# Mutating a minibinder against ribonuclease VapC

The target is ribonuclease VapC from Alphaproteobacteria.

Target sequence: MVVDTSAIVAILNQEPDALAIAQRLAGKQQILMSAATLMECGTVIVRRYGAAGTAELTGLLARLRVTIVALSAEHAQVGIEAYALYGRGTGHRANLNMGDCFAYALAKTRNLPLLFKGDDFIHTDIEPALKPA

Starting binder: QSPLVRFIAAIIEDVRNGDADGAVARLRGLTPRDYRDIAIETLEIYAHAAKDRQQSVRELLALLKDVNAELSAEEDN

Predicted complex (target, then binder):
């Protein structure tokens, strides 16, 4: 599966759905993250917790055995297309920001489900790794 | 929530209340072994909170892992 920033931040912040997200990440499935998603996630954590928060992020990603995937030209093109369909300013319910498009592009190009939190990706053509309650 | 998520939530509640014996008893009741292994892995992932608010979960997790290993060894006999 591919992971979005929103899922990782939910665990690190101990948000109400952190346990369900953690349970979905448990097991033997391969977990992928775009390098661009990693940078987005890292800046969110630094903004909230300072540089000290990066140790917990690094430890979590190592625990999960996350494979970091480089952002390719194909990913960039798919991300631009996703933004044109689902992005801010389109009026689409998904209302994706640029960061969402990095995770979308990897999940779309690999034909893998995406693990996310919130009301954005559920309105796209991406398969959710965890169904909303 | 899944039944397993609700069960793990109950273990976390025991830990927050300082009830180590209660947390161990719940884990012992979780069968088959694969469910215990997933529960332990879930707790390990969950314990990667930013800041120290999960210190008690981390400390108790070592005990729960030891209990799970003991149960797994008994099941292999």
């Amino acid at each position: 599966m591919v992971v979005d920033t929103s899922a990782i931040v939910a665990i690190l912040n101990q948000e109400p759905d952190a346990l369900a997200i953690a349970q979905r990440l448990a097991g033997k499935q391969q977990i992928l993250m775009s390098a661009a998603t990693l940078m987005e996630c890292g800046t969110v954590i630094v903004r909230r917790y300072g540089a000290a928060g990066t140790a917990e992020l690094t430890g979590l990603l190592a625990r999960l055995r996350v494979t970091i995937v480089a952002l390719s030209a194909e990913h960039a093109q798919v991300g631009i297309e996703a933004y044109a369909l689902y992005g801010r300013g389109t009026g689409h319910r998904a209302n994706l920001n640029m960061g969402d498009c990095f995770a979308y592009a990897l999940a779309k190009t690999r034909n893998l489900p995406l693990l996310f939190k919130g009301d954005d990706f559920i309105h796209t053509d991406i398969e959710p790794a965890l169904k909303p309650a | 929530q899944s039944p397993l998520v609700r069960f793990i939530a109950a273990i976390i509640e025991d830990v927050r209340n300082g009830d180590a014996d209660g947390a161990v008893a719940r884990l012992r009741g979780l069968t088959p072994r694969d469910y215990r292994d997933i529960a332990i892995e879930t707790l390990e992932i969950y314990a990667h909170a930013a800041k120290d608010r999960q210190q008690s979960v981390r400390e108790l997790l070592a005990l729960l892992k030891d209990v799970n290993a003991e149960l797994s060894a008994e099941e292999d006999n």

All structures here are computed, so every effect on binding is a prediction rather than a measurement.

1. The starting binder is the first baseline. Its Ile8 rests on target Leu19, and its Ile45 on target Ala22, Leu25, Ala26 and Leu64. Would asparagine in place of Ile8 and tyrosine in place of Ile45 be a gain or a loss? Result: A large predicted loss, with no reliable bound position. Asparagine may be too polar for this greasy surface, or tyrosine too bulky.

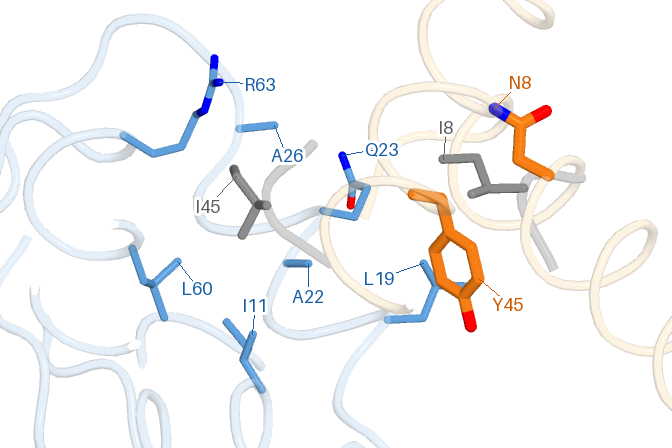
Asn8 and Tyr45 overlaid on the baseline pose near target Leu19, Ala22 and Ala26, with old side chains gray, new ones orange and target residues blue. In every panel, a dashed line is a polar contact in that particular model; the text goes by what most predictions agree on, which may be fewer bonds.

2. Binder Ala9 grazes target Leu19. Would discarding the variant with leucine in place of Ala9 mean missing a better binder? Result: No, predicted binding declines. Leu9 settles against target Leu19 and binder Ala49 gains target Leu12, but binder Val5 loses target Ala20. The extra bulk may shift the first helix.

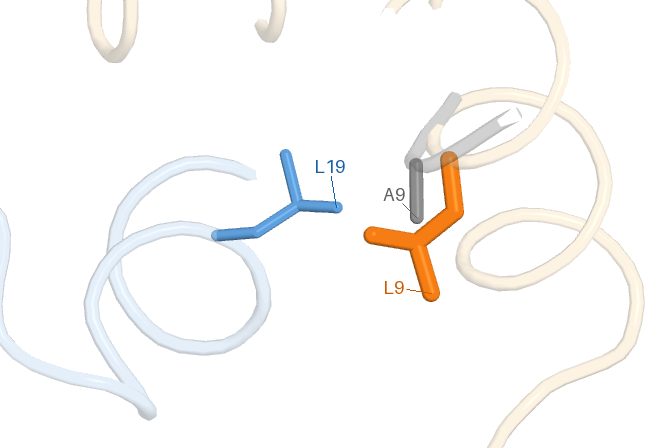
Leucine in place of Ala9, beside target Leu19.

3. Binder Ala49, in the loop after the third helix, lies against target Gln14. Is glutamate in place of Ala49 an upgrade or a downgrade? Result: A steep predicted downgrade, with no dependable pose. A long, charged side chain probably fits poorly so close to the target.

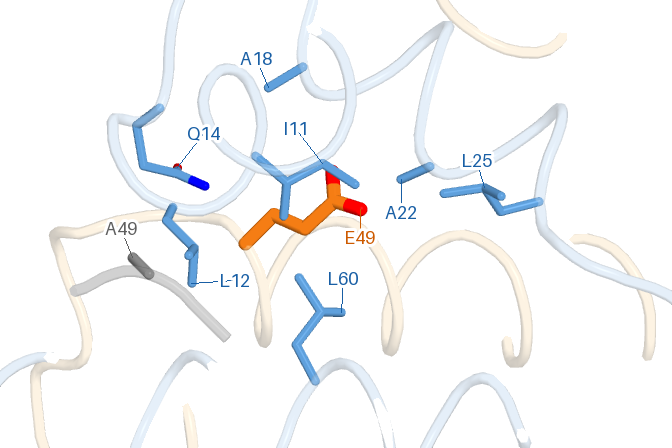
Glu49 overlaid on the baseline pose near target Ile11, Leu12 and Gln14.

4. Binder Tyr46 contacts target Gln14, Ala18 and Leu19, with a backbone hydrogen bond to that glutamine, while binder His48 covers target Gly59 and Leu60. Do tryptophan in place of Tyr46 and lysine in place of His48 enhance, reduce or preserve affinity? Result: They sharply reduce predicted affinity. Trp46 only brushes target Gln14, and Lys48 keeps only target Gly59. Both original rings seem to fit their sites better.

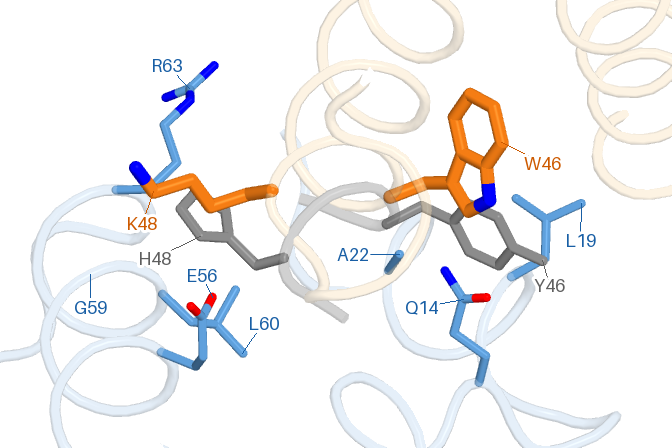
Trp46 and Lys48 near target Gln14, Leu19, Gly59 and Leu60.

5. Binder Thr42 sits against target Ala22 and Gln23, along the same helix as His48. With leucine in place of Thr42 and arginine in place of His48, how does the binder compare with the baseline? Result: It is predicted to bind far worse, and its placement is uncertain. Either larger side chain could crowd the helix off the target.

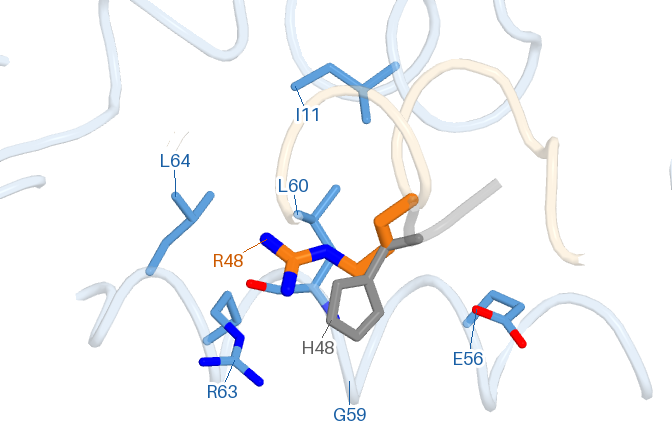
Arg48 overlaid on the baseline pose near target Gly59, Leu60 and Arg63.

6. Binder Leu4 skims target Gln23, and binder loop residue Arg53 has no steady partner on the target. Would asparagine in place of Leu4 and tyrosine in place of Arg53 be a gain or a loss? Result: A heavy predicted loss, without a convincing pose. The sparse original contacts do not explain it.

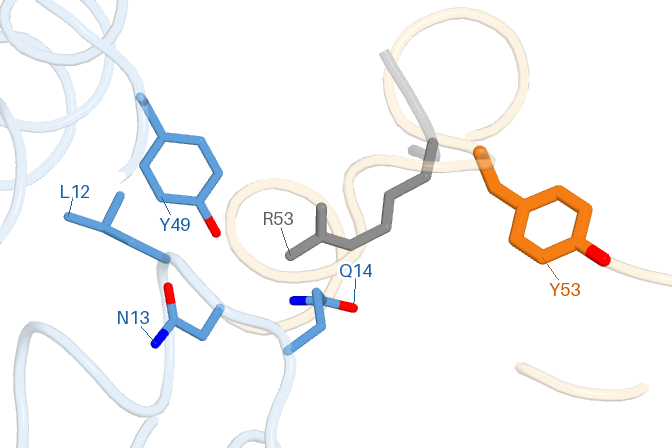
Tyr53 overlaid on the baseline pose near target Leu12, Gln14 and Tyr49.

7. Binder Ile8 touches target Leu19, and binder His48 target Gly59 and Leu60. Would skipping phenylalanine in place of Ile8 with serine in place of His48 forfeit a better binder? Result: No, predicted binding falls steeply, and no clear pose emerges. Crowding at position 8 or lost packing at 48 could be responsible.

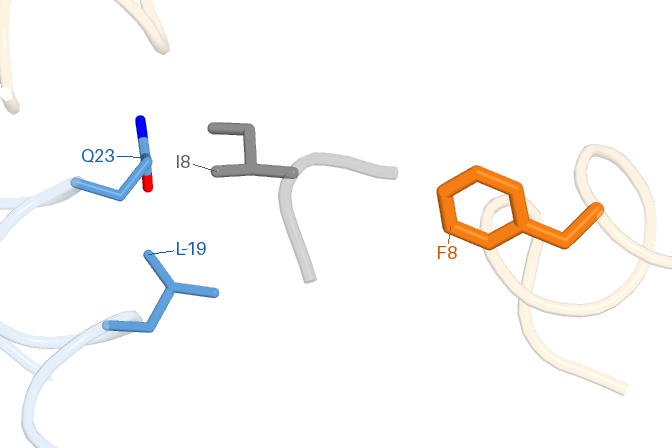
Phe8 overlaid on the baseline pose near target Leu19 and Gln23.

8. Binder Glu41 touches target Ala26 and hydrogen-bonds to the backbone of target Gly27; binder Ala49 meets target Gln14. Is aspartate in place of Glu41 with glycine in place of Ala49 an upgrade or a downgrade? Result: A predicted upgrade, and the new baseline. Asp41 keeps both contacts and adds a salt bridge to target Arg63, while Gly49 lightly touches target Ile11, Leu12 and Gln14. The shorter acid may place its charge better, and glycine may let the loop settle, but this round cannot separate the two.

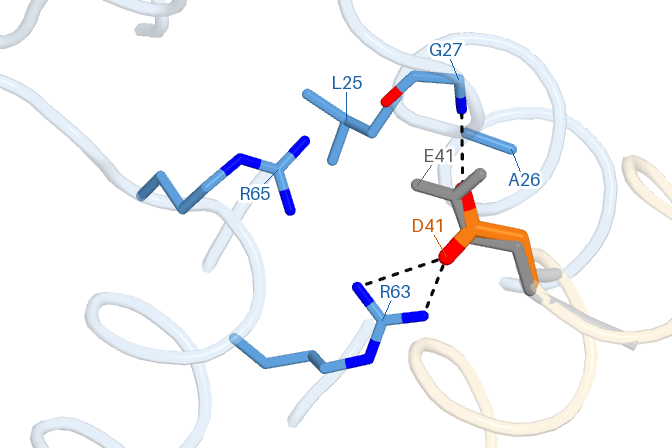
Aspartate in place of Glu41, near target Ala26, Gly27 and Arg63.

9. Phe7, in the binder's first helix, makes no lasting target contact. Does arginine in place of Phe7 enhance, reduce or preserve affinity? Result: It enhances predicted affinity and joins the baseline. Arg7 also stays off the target, yet binder Lys51 gains a backbone hydrogen bond to target Gln14, and binder Ile12 leaves target Leu19. The benefit is presumably indirect, through a change in how the binder sits.

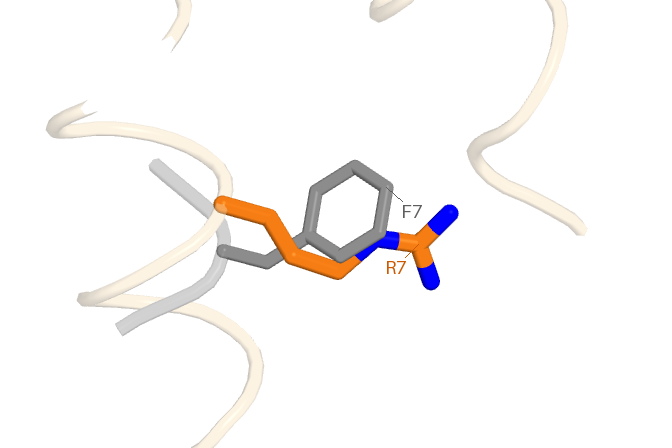
Arginine in place of Phe7, with no target residue close enough to draw.

10. Binder Arg53 now lies against target Glu56 and forms a salt bridge with it; binder His48 still covers target Gly59 and Leu60. How does alanine in place of His48 with serine in place of Arg53 compare with the baseline? Result: Modelled binding is much worse. Ala48 only grazes target Leu12 and Leu60, Ser53 holds nothing, and binder Lys51 and Asp52 release target Gln14. The shorter side chains probably cost both packing and charge pairing.

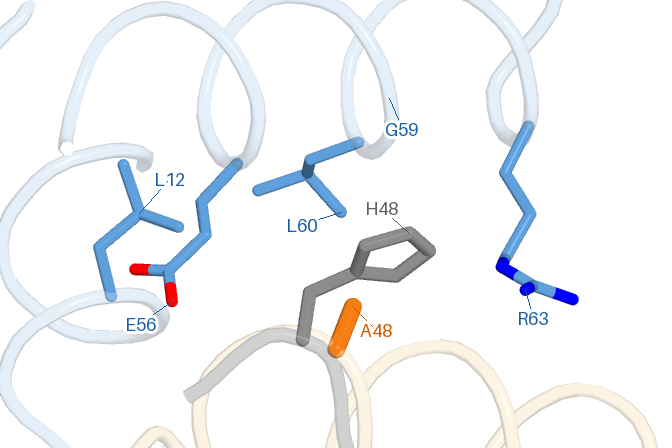
Alanine in place of His48, near target Leu12, Gly59 and Leu60.

11. Binder Leu4 and Arg16 just reach target Gln23 and Gln14, respectively. Would methionine in place of Leu4 and glycine in place of Arg16 be a gain or a loss? Result: A large predicted loss. Met4 still skims target Gln23, Gly16 makes no steady contact, and binder Ala50 and Lys51 lose their bonds to target Leu12 and Gln14. Glycine may loosen the first helix and disturb the loop.

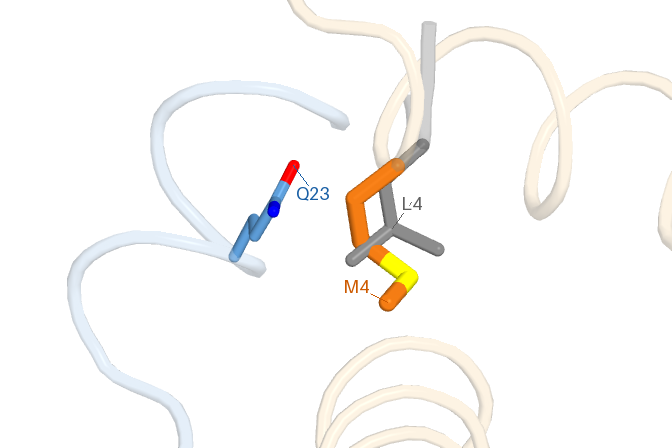
Methionine in place of Leu4, beside target Gln23.

12. Binder Pro32 occupies a loop away from the target. Would dropping aspartate in place of Pro32 mean overlooking a better binder? Result: No, expected binding is far weaker. Asp32 remains out of contact, and although binder Gln54 gains a hydrogen bond to target Glu56, the same Ala50 and Lys51 bonds disappear. Proline's rigidity may help position the helices.

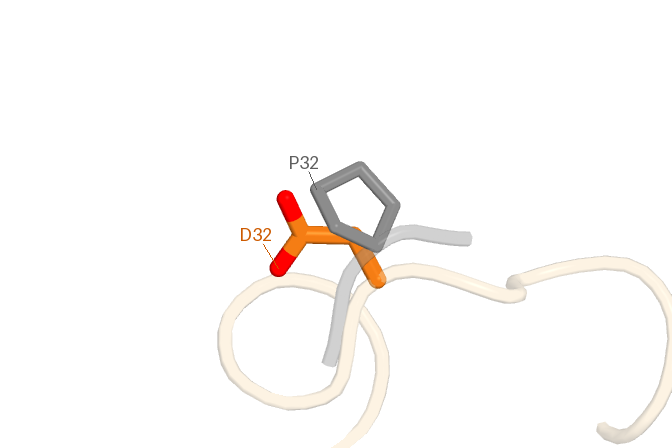
Aspartate in place of Pro32, with no target residue nearby.

13. Binder Tyr46 lies on target Gln14, Ala18 and Leu19, and binder His48 on target Gly59 and Leu60. Is phenylalanine in place of Tyr46 with alanine in place of His48 an upgrade or a downgrade? Result: A severe predicted downgrade, with no trustworthy pose. Every His48 replacement so far fares badly, suggesting that its ring matters, though each comes with a second mutation.

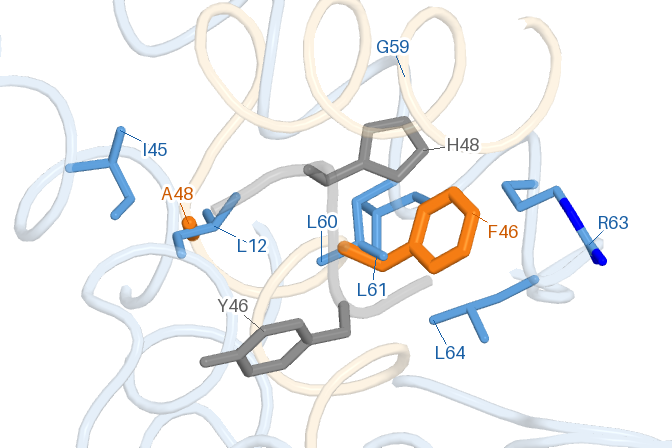
Phe46 and Ala48 overlaid on the baseline pose near target Leu12, Gly59 and Leu60.

14. Binder Asp37 shares a helix with Tyr46 but has no steady target contact. Do glutamate in place of Asp37 and phenylalanine in place of Tyr46 enhance, reduce or preserve affinity? Result: They reduce computed affinity. Phe46 retains tyrosine's packing and backbone hydrogen bond, and Glu37 stays free, so the contacts offer no explanation. The milder decline than in round 13 fits a role for binder His48.

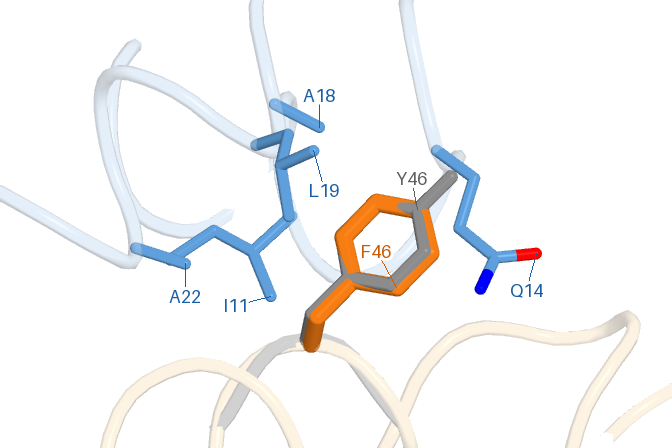
Phenylalanine in place of Tyr46, near target Gln14, Ala18 and Leu19.

15. Binder Glu44 and Arg53 form salt bridges with target Arg63 and Glu56, respectively. With glutamine in place of Glu44 and proline in place of Arg53, how does binding compare with the baseline? Result: It is predicted to be far worse, with no settled pose. Removing both charges is a likely cause, and proline may also distort the loop.

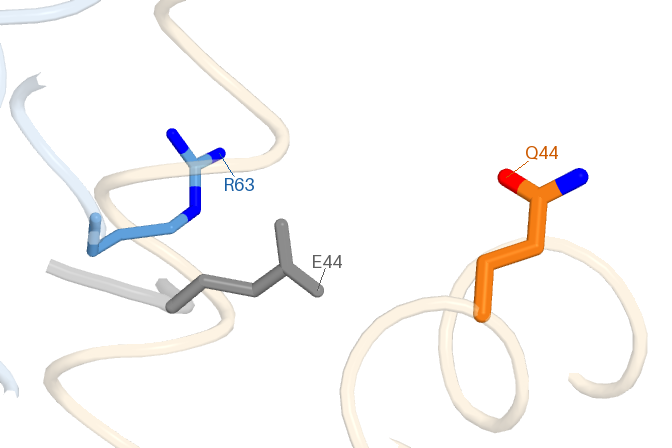
Gln44 overlaid on the baseline pose beside target Arg63.

16. Ser72 and Glu74, in the binder's fourth helix, stand clear of the target. Would valine in place of Ser72 and alanine in place of Glu74 be a gain or a loss? Result: A large predicted loss. Neither new residue reaches the target, but binder Val5 and Ile8 trade target Leu19 for new contacts with target Gln23, and binder Ile38 loses target Ala26. How such distant mutations cause this is unclear.

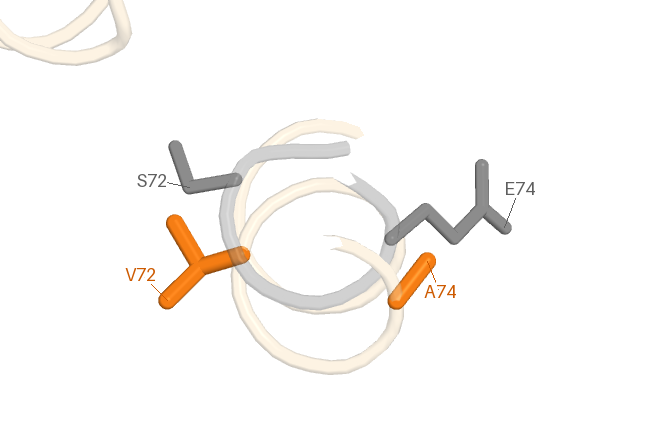
Val72 and Ala74, with no target residue within drawing range.

17. Binder Lys51 leans on target Gln14 and hydrogen-bonds to it through its backbone. Would setting aside proline in place of Lys51 mean missing a better binder? Result: No, predicted binding drops sharply. Pro51 meets target Glu56 instead, while binder Asp41, Ala50 and Asp52 lose hydrogen bonds to target Gly27, Leu12 and Gln14, respectively. Proline restricts the backbone and lacks an amide hydrogen, so it probably reshapes the loop.

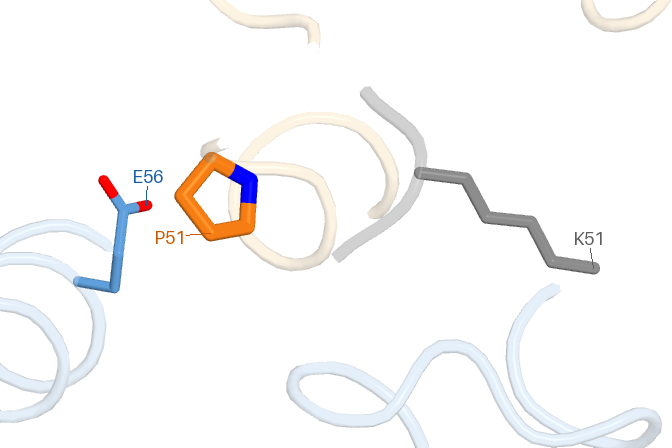
Proline in place of Lys51 near target Glu56, with the old binder overlaid on the new pose.

18. Binder Ala9 grazes target Leu19, and binder Asp41 engages target Ala26, Gly27 and Arg63. Is isoleucine in place of Ala9 with glutamate in place of Asp41 an upgrade or a downgrade? Result: A major predicted downgrade, with no reliable placement. The starting design docks with glutamate here, which casts suspicion on the bulky isoleucine, although both mutations may contribute.

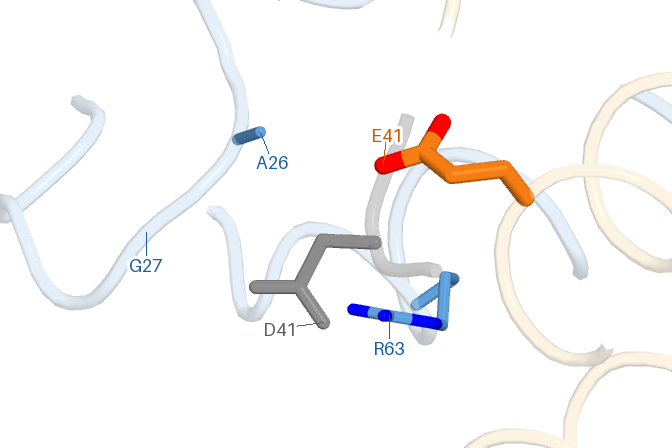
Glu41 overlaid on the baseline pose near target Ala26, Gly27 and Arg63.

19. Starting from those same contacts, how does glycine in place of Ala9 with arginine in place of Asp41 compare with the baseline? Result: Predicted binding is much worse, and the pose is unresolved. Arginine probably repels target Arg63, and glycine may weaken the first helix.

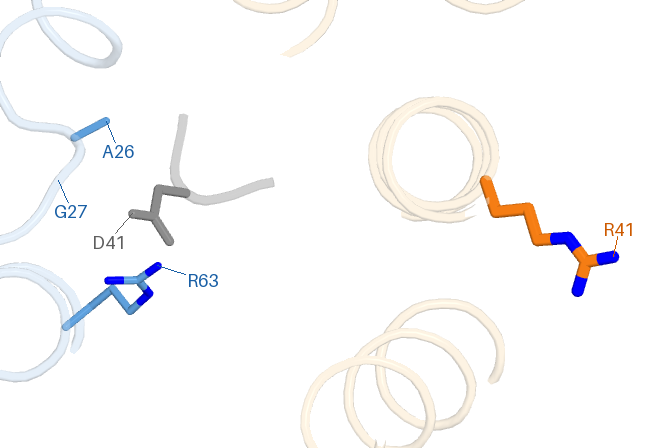
Arg41 overlaid on the baseline pose near target Ala26, Gly27 and Arg63.

The best design is the baseline from round 9, which carries Arg7, Asp41 and Gly49 and is predicted to bind far better than the start, with a confidently modelled interface.

Final binder: QSPLVRRIAAIIEDVRNGDADGAVARLRGLTPRDYRDIAIDTLEIYAHGAKDRQQSVRELLALLKDVNAELSAEEDN

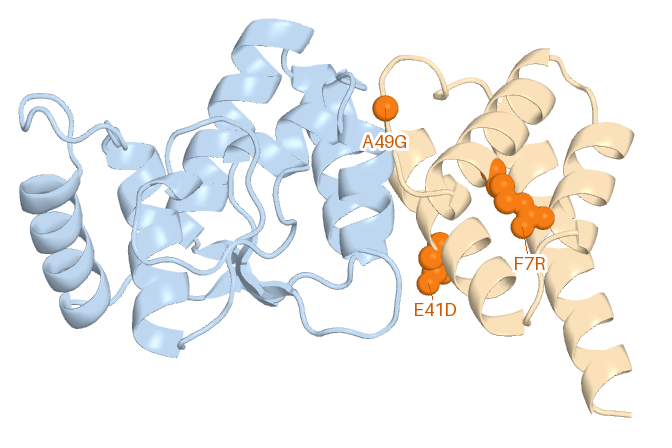
The final complex, with the target pale blue, the binder pale orange and side chains that differ from the start as orange spheres.

Against this target, the predictions favor compact side chains on the exposed helix: binder Val5 and Ile8 on target Leu19, and binder Ile38, Thr42 and Ile45 around target Ala22 and Ala26. They favor keeping the rings of binder Tyr46 and His48, acids at 41 and 44 facing target Arg63, and arginines at 53 and 58 facing target Glu56. A tiny residue at 49 appears to suit the loop, whose positions 50 to 52 hydrogen-bond to target Leu12 and Gln14. Away from the interface, binder Arg7 and Pro32 are preferred. Single mutations argue against leucine at 9, aspartate at 32, glutamate at 49 and proline at 51; paired ones warn, less directly, against enlarging the packed residues, replacing His48 or removing the salt-bridging charges.